How do you grip a protein surface made largely of methionine, proline and other nonpolar side chains, while also accommodating its exposed backbone and positive charges? That is the problem this site on a Spongiibacter globin poses for a 78-residue helical minibinder. All structures and outcomes here are computed predictions, untested at the bench.

Target sequence: MQSPYEMLGEAGIRHLVDRFYQYMDSEARYAEIRAMHAQDLGPVREYFSQYLISWMGGPPVYMESRGSMCITAAHKPLGIQPRHSQQWLDCFADALSDRDDAEQLKQMLMPPLAAITRMLEAKTAKA

Starting binder: MRVEEIFEEAKRIVKKHAGDNAIPQLSEAAIKEIKEFLSKLSLEELEKLFDYTSDNLTYEMAFFLEILRQEVERRRRQ

The binder docks mainly through helices 3 and 4 and the loop between them. Each candidate is compared with the parent, the best design so far. Residues belong to the binder unless marked as the target's.

## Candidate 1: Asn21

With leucine in place of Asn21, predicted recognition of the target improves, and this becomes the parent. On helix 1, asparagine only grazes target Met1, and leucine has no lasting contact. The benefit may come from a shifted pose: Thr58 gains a backbone hydrogen bond to target Trp55, and Tyr59 bonds to the backbone of target Met108, while contacts with target Met1, Met56 and Pro112 are lost.

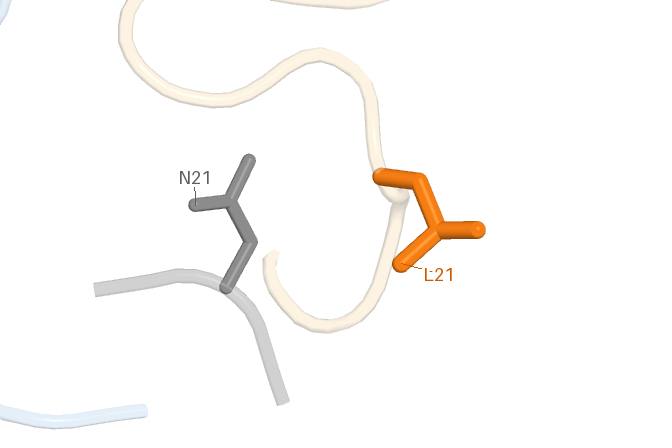
Leucine (orange) in place of Asn21 (gray), with the old binder overlaid on the new pose and no target residue (blue in close-ups) near enough to draw. Here and below, any dashes link polar atoms that lie close in one sampled model; the discussion ignores those that don't recur across predictions.

## Candidate 2: Ile23

When you put serine in place of Ile23, predicted affinity falls, so isoleucine stays. Neither residue holds a contact with the target, so the interface offers no explanation. Perhaps a nonpolar side chain supports the end of helix 1.

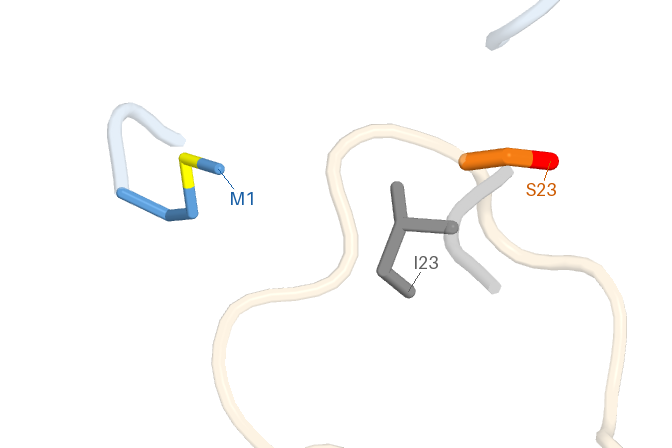
Serine in place of Ile23, with target Met1.

## Candidate 3: Pro24

For glycine in place of Pro24, the predicted effect on binding is favorable, and it is carried forward. Proline in this loop rests against target Gln107 and Met108, which glycine merely brushes. However, Ala22 regains target Met1 and the Ile23 backbone bonds to target Gln107, suggesting that flexibility lets the neighbors settle.

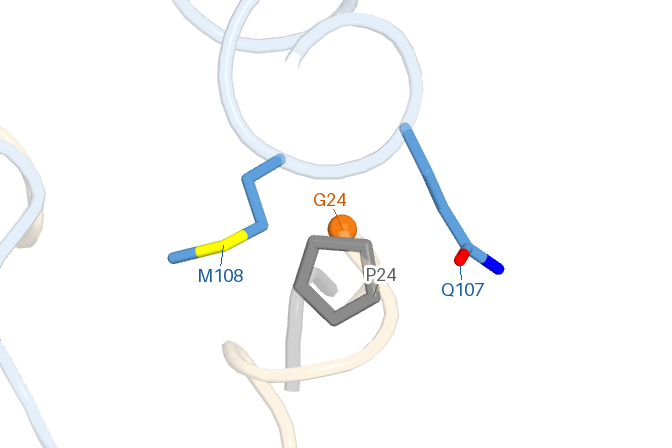
Glycine in place of Pro24, with target Gln107 and Met108.

## Candidate 4: Ala22

With serine in place of Ala22, the binder is expected to bind about as tightly as the parent, which is retained. Packing against target Met1 fades at both positions 21 and 22, so it probably contributes little.

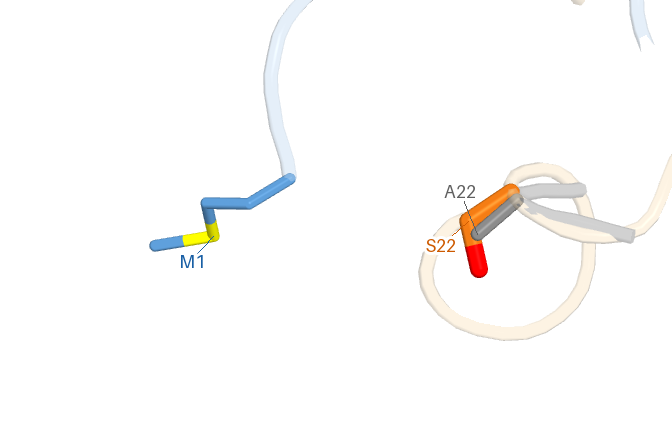
Serine in place of Ala22, with target Met1.

## Candidate 5: Ile23

In the variant with proline in place of Ile23, modelled recognition is far poorer, and the parent stands. Proline touches target Met108, but the backbone bond to target Gln107 and nearby packing on target Met1 disappear. Its rigid ring may distort the end of helix 1, outweighing contacts gained on helices 3 and 4.

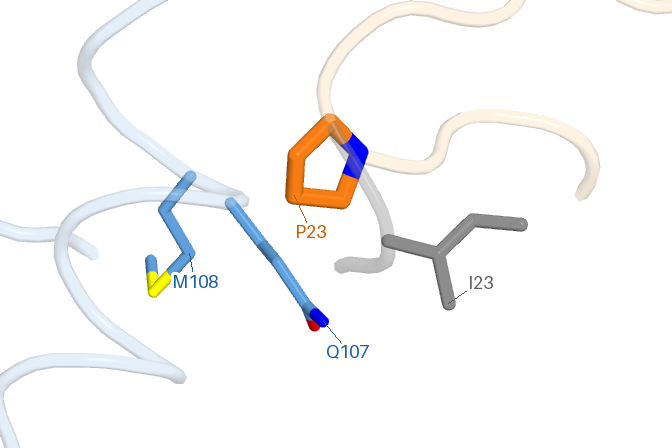
Proline in place of Ile23, with target Gln107 and Met108.

## Candidate 6: Glu66

Put aspartate in place of Glu66, and predicted affinity holds. On helix 4, the shorter acid turns glancing contacts into packing on target Ala115 and a salt bridge with target Arg118. Water may offset the value of that charge pair. Glutamate stays.

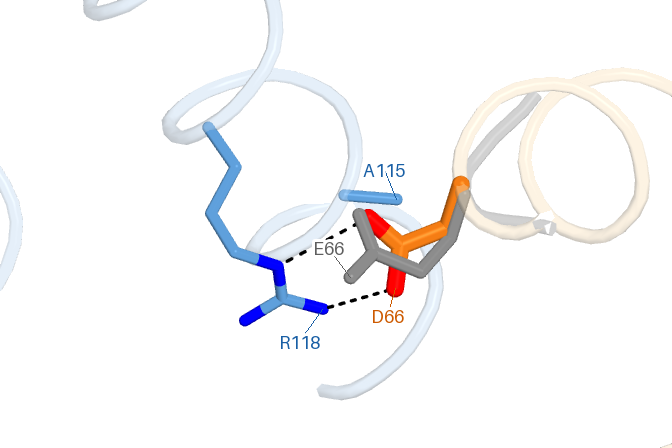
Aspartate in place of Glu66, with target Ala115 and Arg118.

## Candidate 7: Thr58

The computed verdict on serine in place of Thr58 is neutral, leaving the parent unchanged. This loop residue bonds to target Trp55 through its backbone, so threonine's methyl group seems dispensable. Asp55 also recovers a backbone bond to target Met69, without evident benefit.

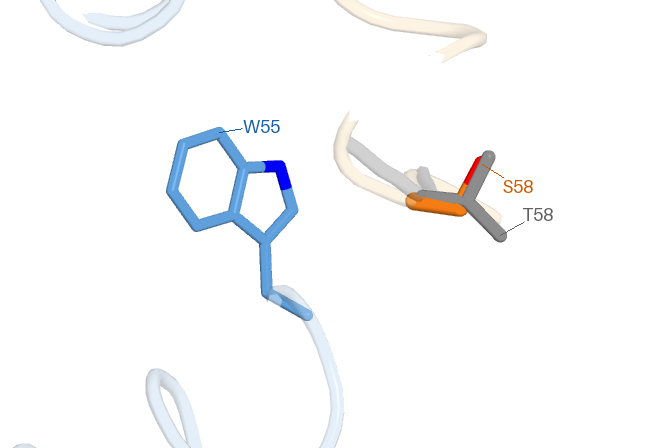
Serine in place of Thr58, with target Trp55.

## Candidate 8: Leu57

With phenylalanine in place of Leu57, the binder is expected to bind less tightly, so leucine remains. The ring keeps leucine's contact with target Ile116 and adds target Trp55. Yet Thr58 loses its bond to that tryptophan, and Tyr59 lets go of target Met108. The extra bulk probably displaces the loop.

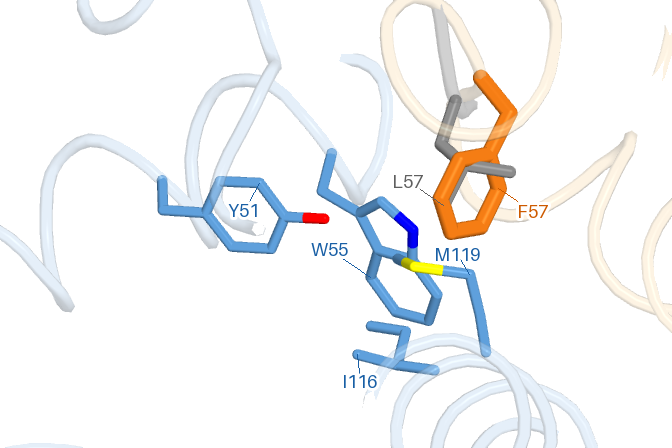
Phenylalanine in place of Leu57, with target Tyr51, Trp55, Ile116 and Met119.

## Candidate 9: Leu21, Thr58 and Ala62

With threonine in place of Leu21, serine in place of Thr58 and threonine in place of Ala62, predicted recognition improves, and all three enter the parent. Thr21 gives up target Met1, while Ser58 keeps the backbone bond to target Trp55.

On helix 4, where alanine touches only target Pro112, Thr62 also reaches target Ile116 and hydrogen-bonds to target Trp55. Its methyl and hydroxyl suit a greasy patch with a polar partner, making it a plausible contributor, though no variant isolates it. Elsewhere, Asp55 bonds to target Met69 and Glu66 meets target Ala115.

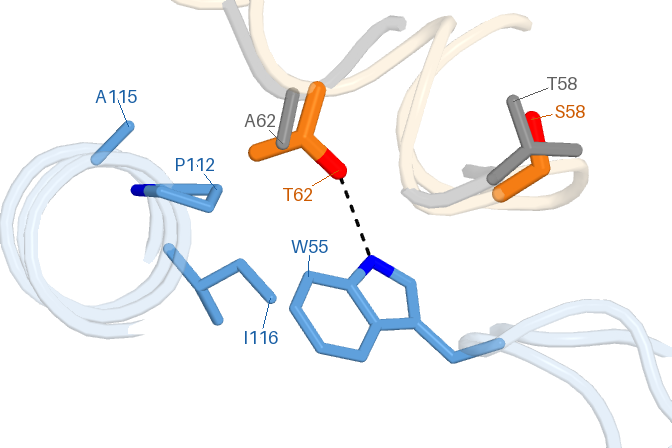
Threonine in place of Ala62 and serine in place of Thr58, with target Trp55, Pro112, Ala115 and Ile116.

## Candidate 10: Leu57

When you put glycine in place of Leu57, predicted affinity drops, and the substitution is discarded. Packing on target Ile116 vanishes, along with the backbone bonds from Asp55 and Ser58. Taken with the phenylalanine result, this suggests the loop needs a medium-sized nonpolar anchor.

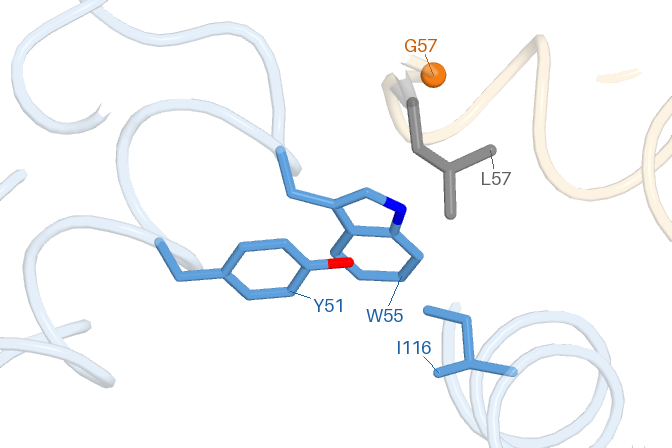
Glycine in place of Leu57, with target Tyr51, Trp55 and Ile116.

## Candidate 11: Ile23

Valine in place of Ile23 is predicted to be neutral and is not adopted. A faint contact with target Gln107 becomes a backbone hydrogen bond. Valine is branched and nonpolar like isoleucine, which may be enough here.

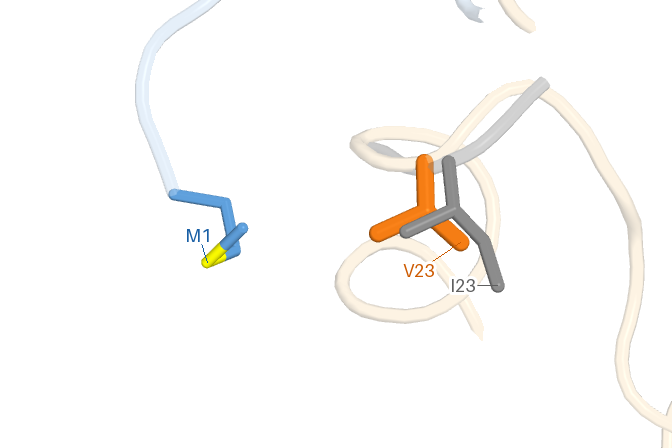
Valine in place of Ile23, with target Met1.

## Candidate 12: Ala22, Ser58 and Leu65

Given phenylalanine in place of Ala22, threonine in place of Ser58 and isoleucine in place of Leu65, expected binding is about as tight as before. Phe22 extends from target Met1 to target Ser3 and Met108, while positions 58 and 65 keep their respective partners, target Trp55 and Met119. Helix 3 loses some packing as Leu57 and Arg69 gain some, so effects may cancel. None of the three is kept.

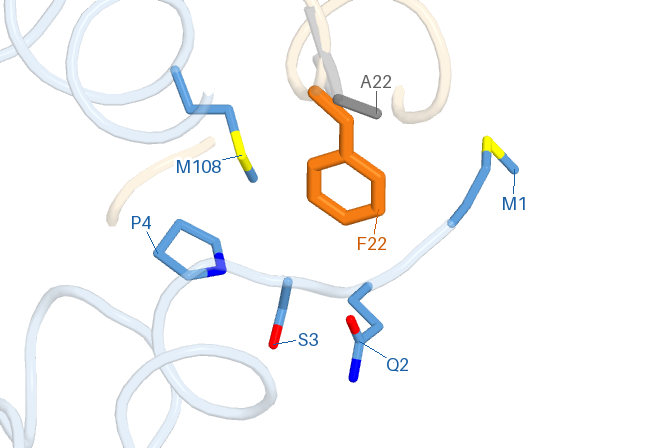
Phenylalanine in place of Ala22, with target Met1, Gln2, Ser3, Pro4 and Met108.

## Candidate 13: Ile23

In the variant with leucine in place of Ile23, modelled recognition roughly equals the parent's, so isoleucine stays. Leucine lies against target Gln104, Gln107 and Met108, far more contact than isoleucine makes, but Ala22 loses target Met1. Aliphatic character seems to matter more than exact shape.

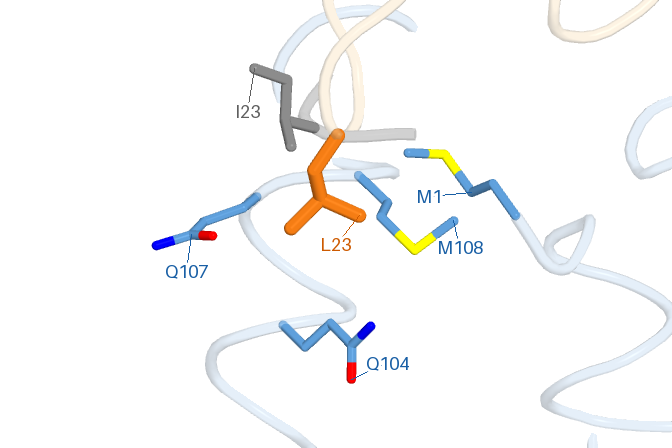
Leucine in place of Ile23, with target Met1, Gln104, Gln107 and Met108.

## Candidate 14: Phe63

Put glutamine in place of Phe63, and computed affinity holds, with no change of parent. The ring on helix 4 leans on target Pro112, whereas glutamine finds no steady partner. Other contacts reshuffle, including loss of the Ser58 backbone bond, so neither that bond nor the ring appears essential.

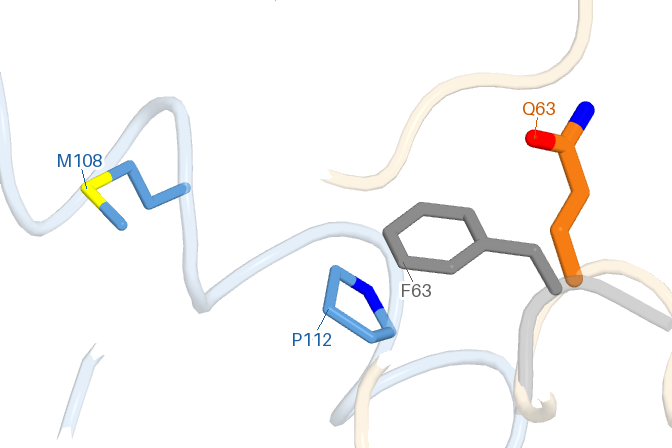
Glutamine in place of Phe63, with target Met108 and Pro112.

## Candidate 15: Tyr59

For valine in place of Tyr59, the prediction is unfavorable, and tyrosine is retained. From the start of helix 4, tyrosine spans target Pro4, Trp55, Met108, Leu109 and Pro112. Valine preserves the backbone bond to target Trp55 but packs only on that residue and target Pro112. It lacks both the ring's reach and the hydroxyl for bonding to the backbone of target Met108, which likely explains the loss. Phe50 also parts from target Met119 and Lys123.

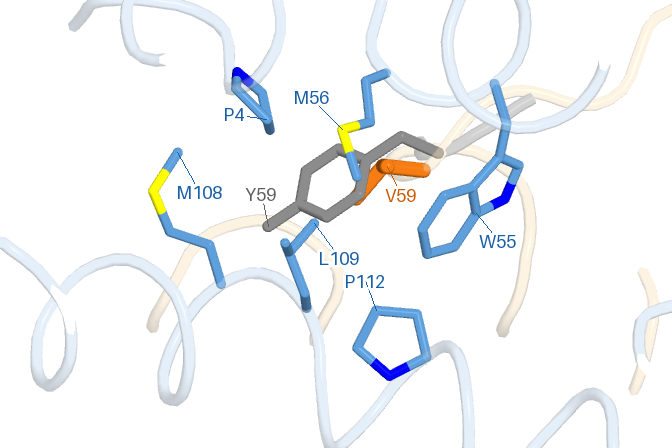
Valine in place of Tyr59, with target Pro4, Trp55, Met56, Met108, Leu109 and Pro112.

## Candidate 16: Asp55, Ser58 and Thr62

With asparagine in place of Asp55, glutamine in place of Ser58 and lysine in place of Thr62, the binder is expected to bind far less tightly, and the parent stands. The original residues hydrogen-bond to target Met69 or Trp55, but the variant cannot be placed reliably, so its contacts are unknown. A long, charged lysine could be costly in the nonpolar patch, although no single substitution can be blamed.

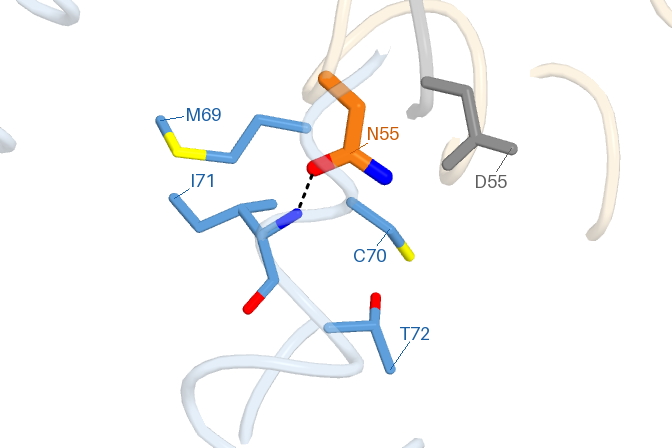
Asparagine in place of Asp55, with target Met69, Cys70, Ile71 and Thr72.

## Candidate 17: Glu66

With aspartate in place of Glu66 in the current parent, predicted recognition is about equal, and glutamate remains. Both acids touch target Ala115 and pair with target Arg118, suggesting that either length serves.

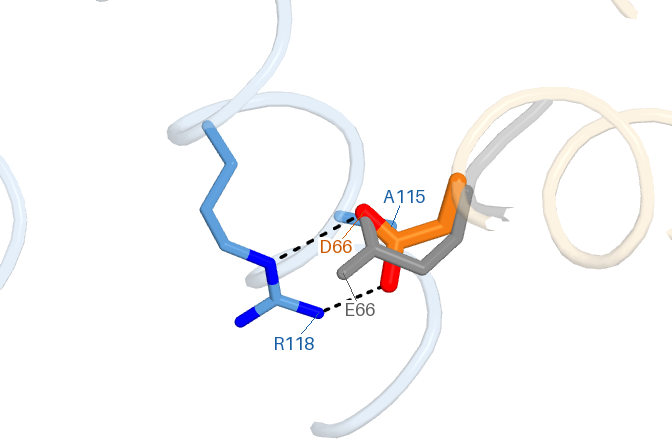
Aspartate in place of Glu66, with target Ala115 and Arg118.

## What the target wants

The best design is candidate 9, predicted to bind far better than the start. It differs at Thr21, Gly24, Ser58 and Thr62, and its interface is modelled with confidence.

Final binder: MRVEEIFEEAKRIVKKHAGDTAIGQLSEAAIKEIKEFLSKLSLEELEKLFDYTSDNLSYEMTFFLEILRQEVERRRRQ

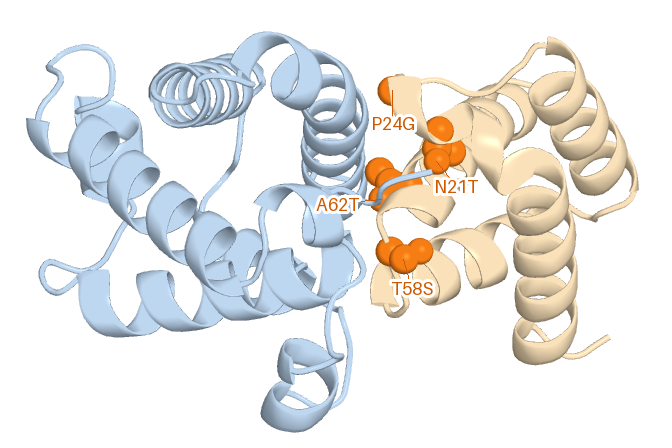
The final complex, with the target pale blue, the binder pale orange and side chains that differ from the start as orange spheres.

The predictions favor a closely fitted nonpolar center supported by hydrogen bonds: leucine at 57 against target Ile116, and tyrosine at 59 reaching from target Trp55 to Met108. Serine or threonine suits 58, and threonine fits 62, though its individual contribution is unknown. Around this center, Phe50, Ser54 and Leu65 cover target Met119, Asp55 pairs with the backbone of target Met69, and acids at 51 and 66 meet target Lys123 and Arg118.

At the edge, the predictions favor an aliphatic residue at 23 and glycine over proline at 24, while 22 and 63 tolerate change. They argue against serine or proline at 23, glycine or phenylalanine at 57, valine at 59, and the combination of Asn55, Gln58 and Lys62.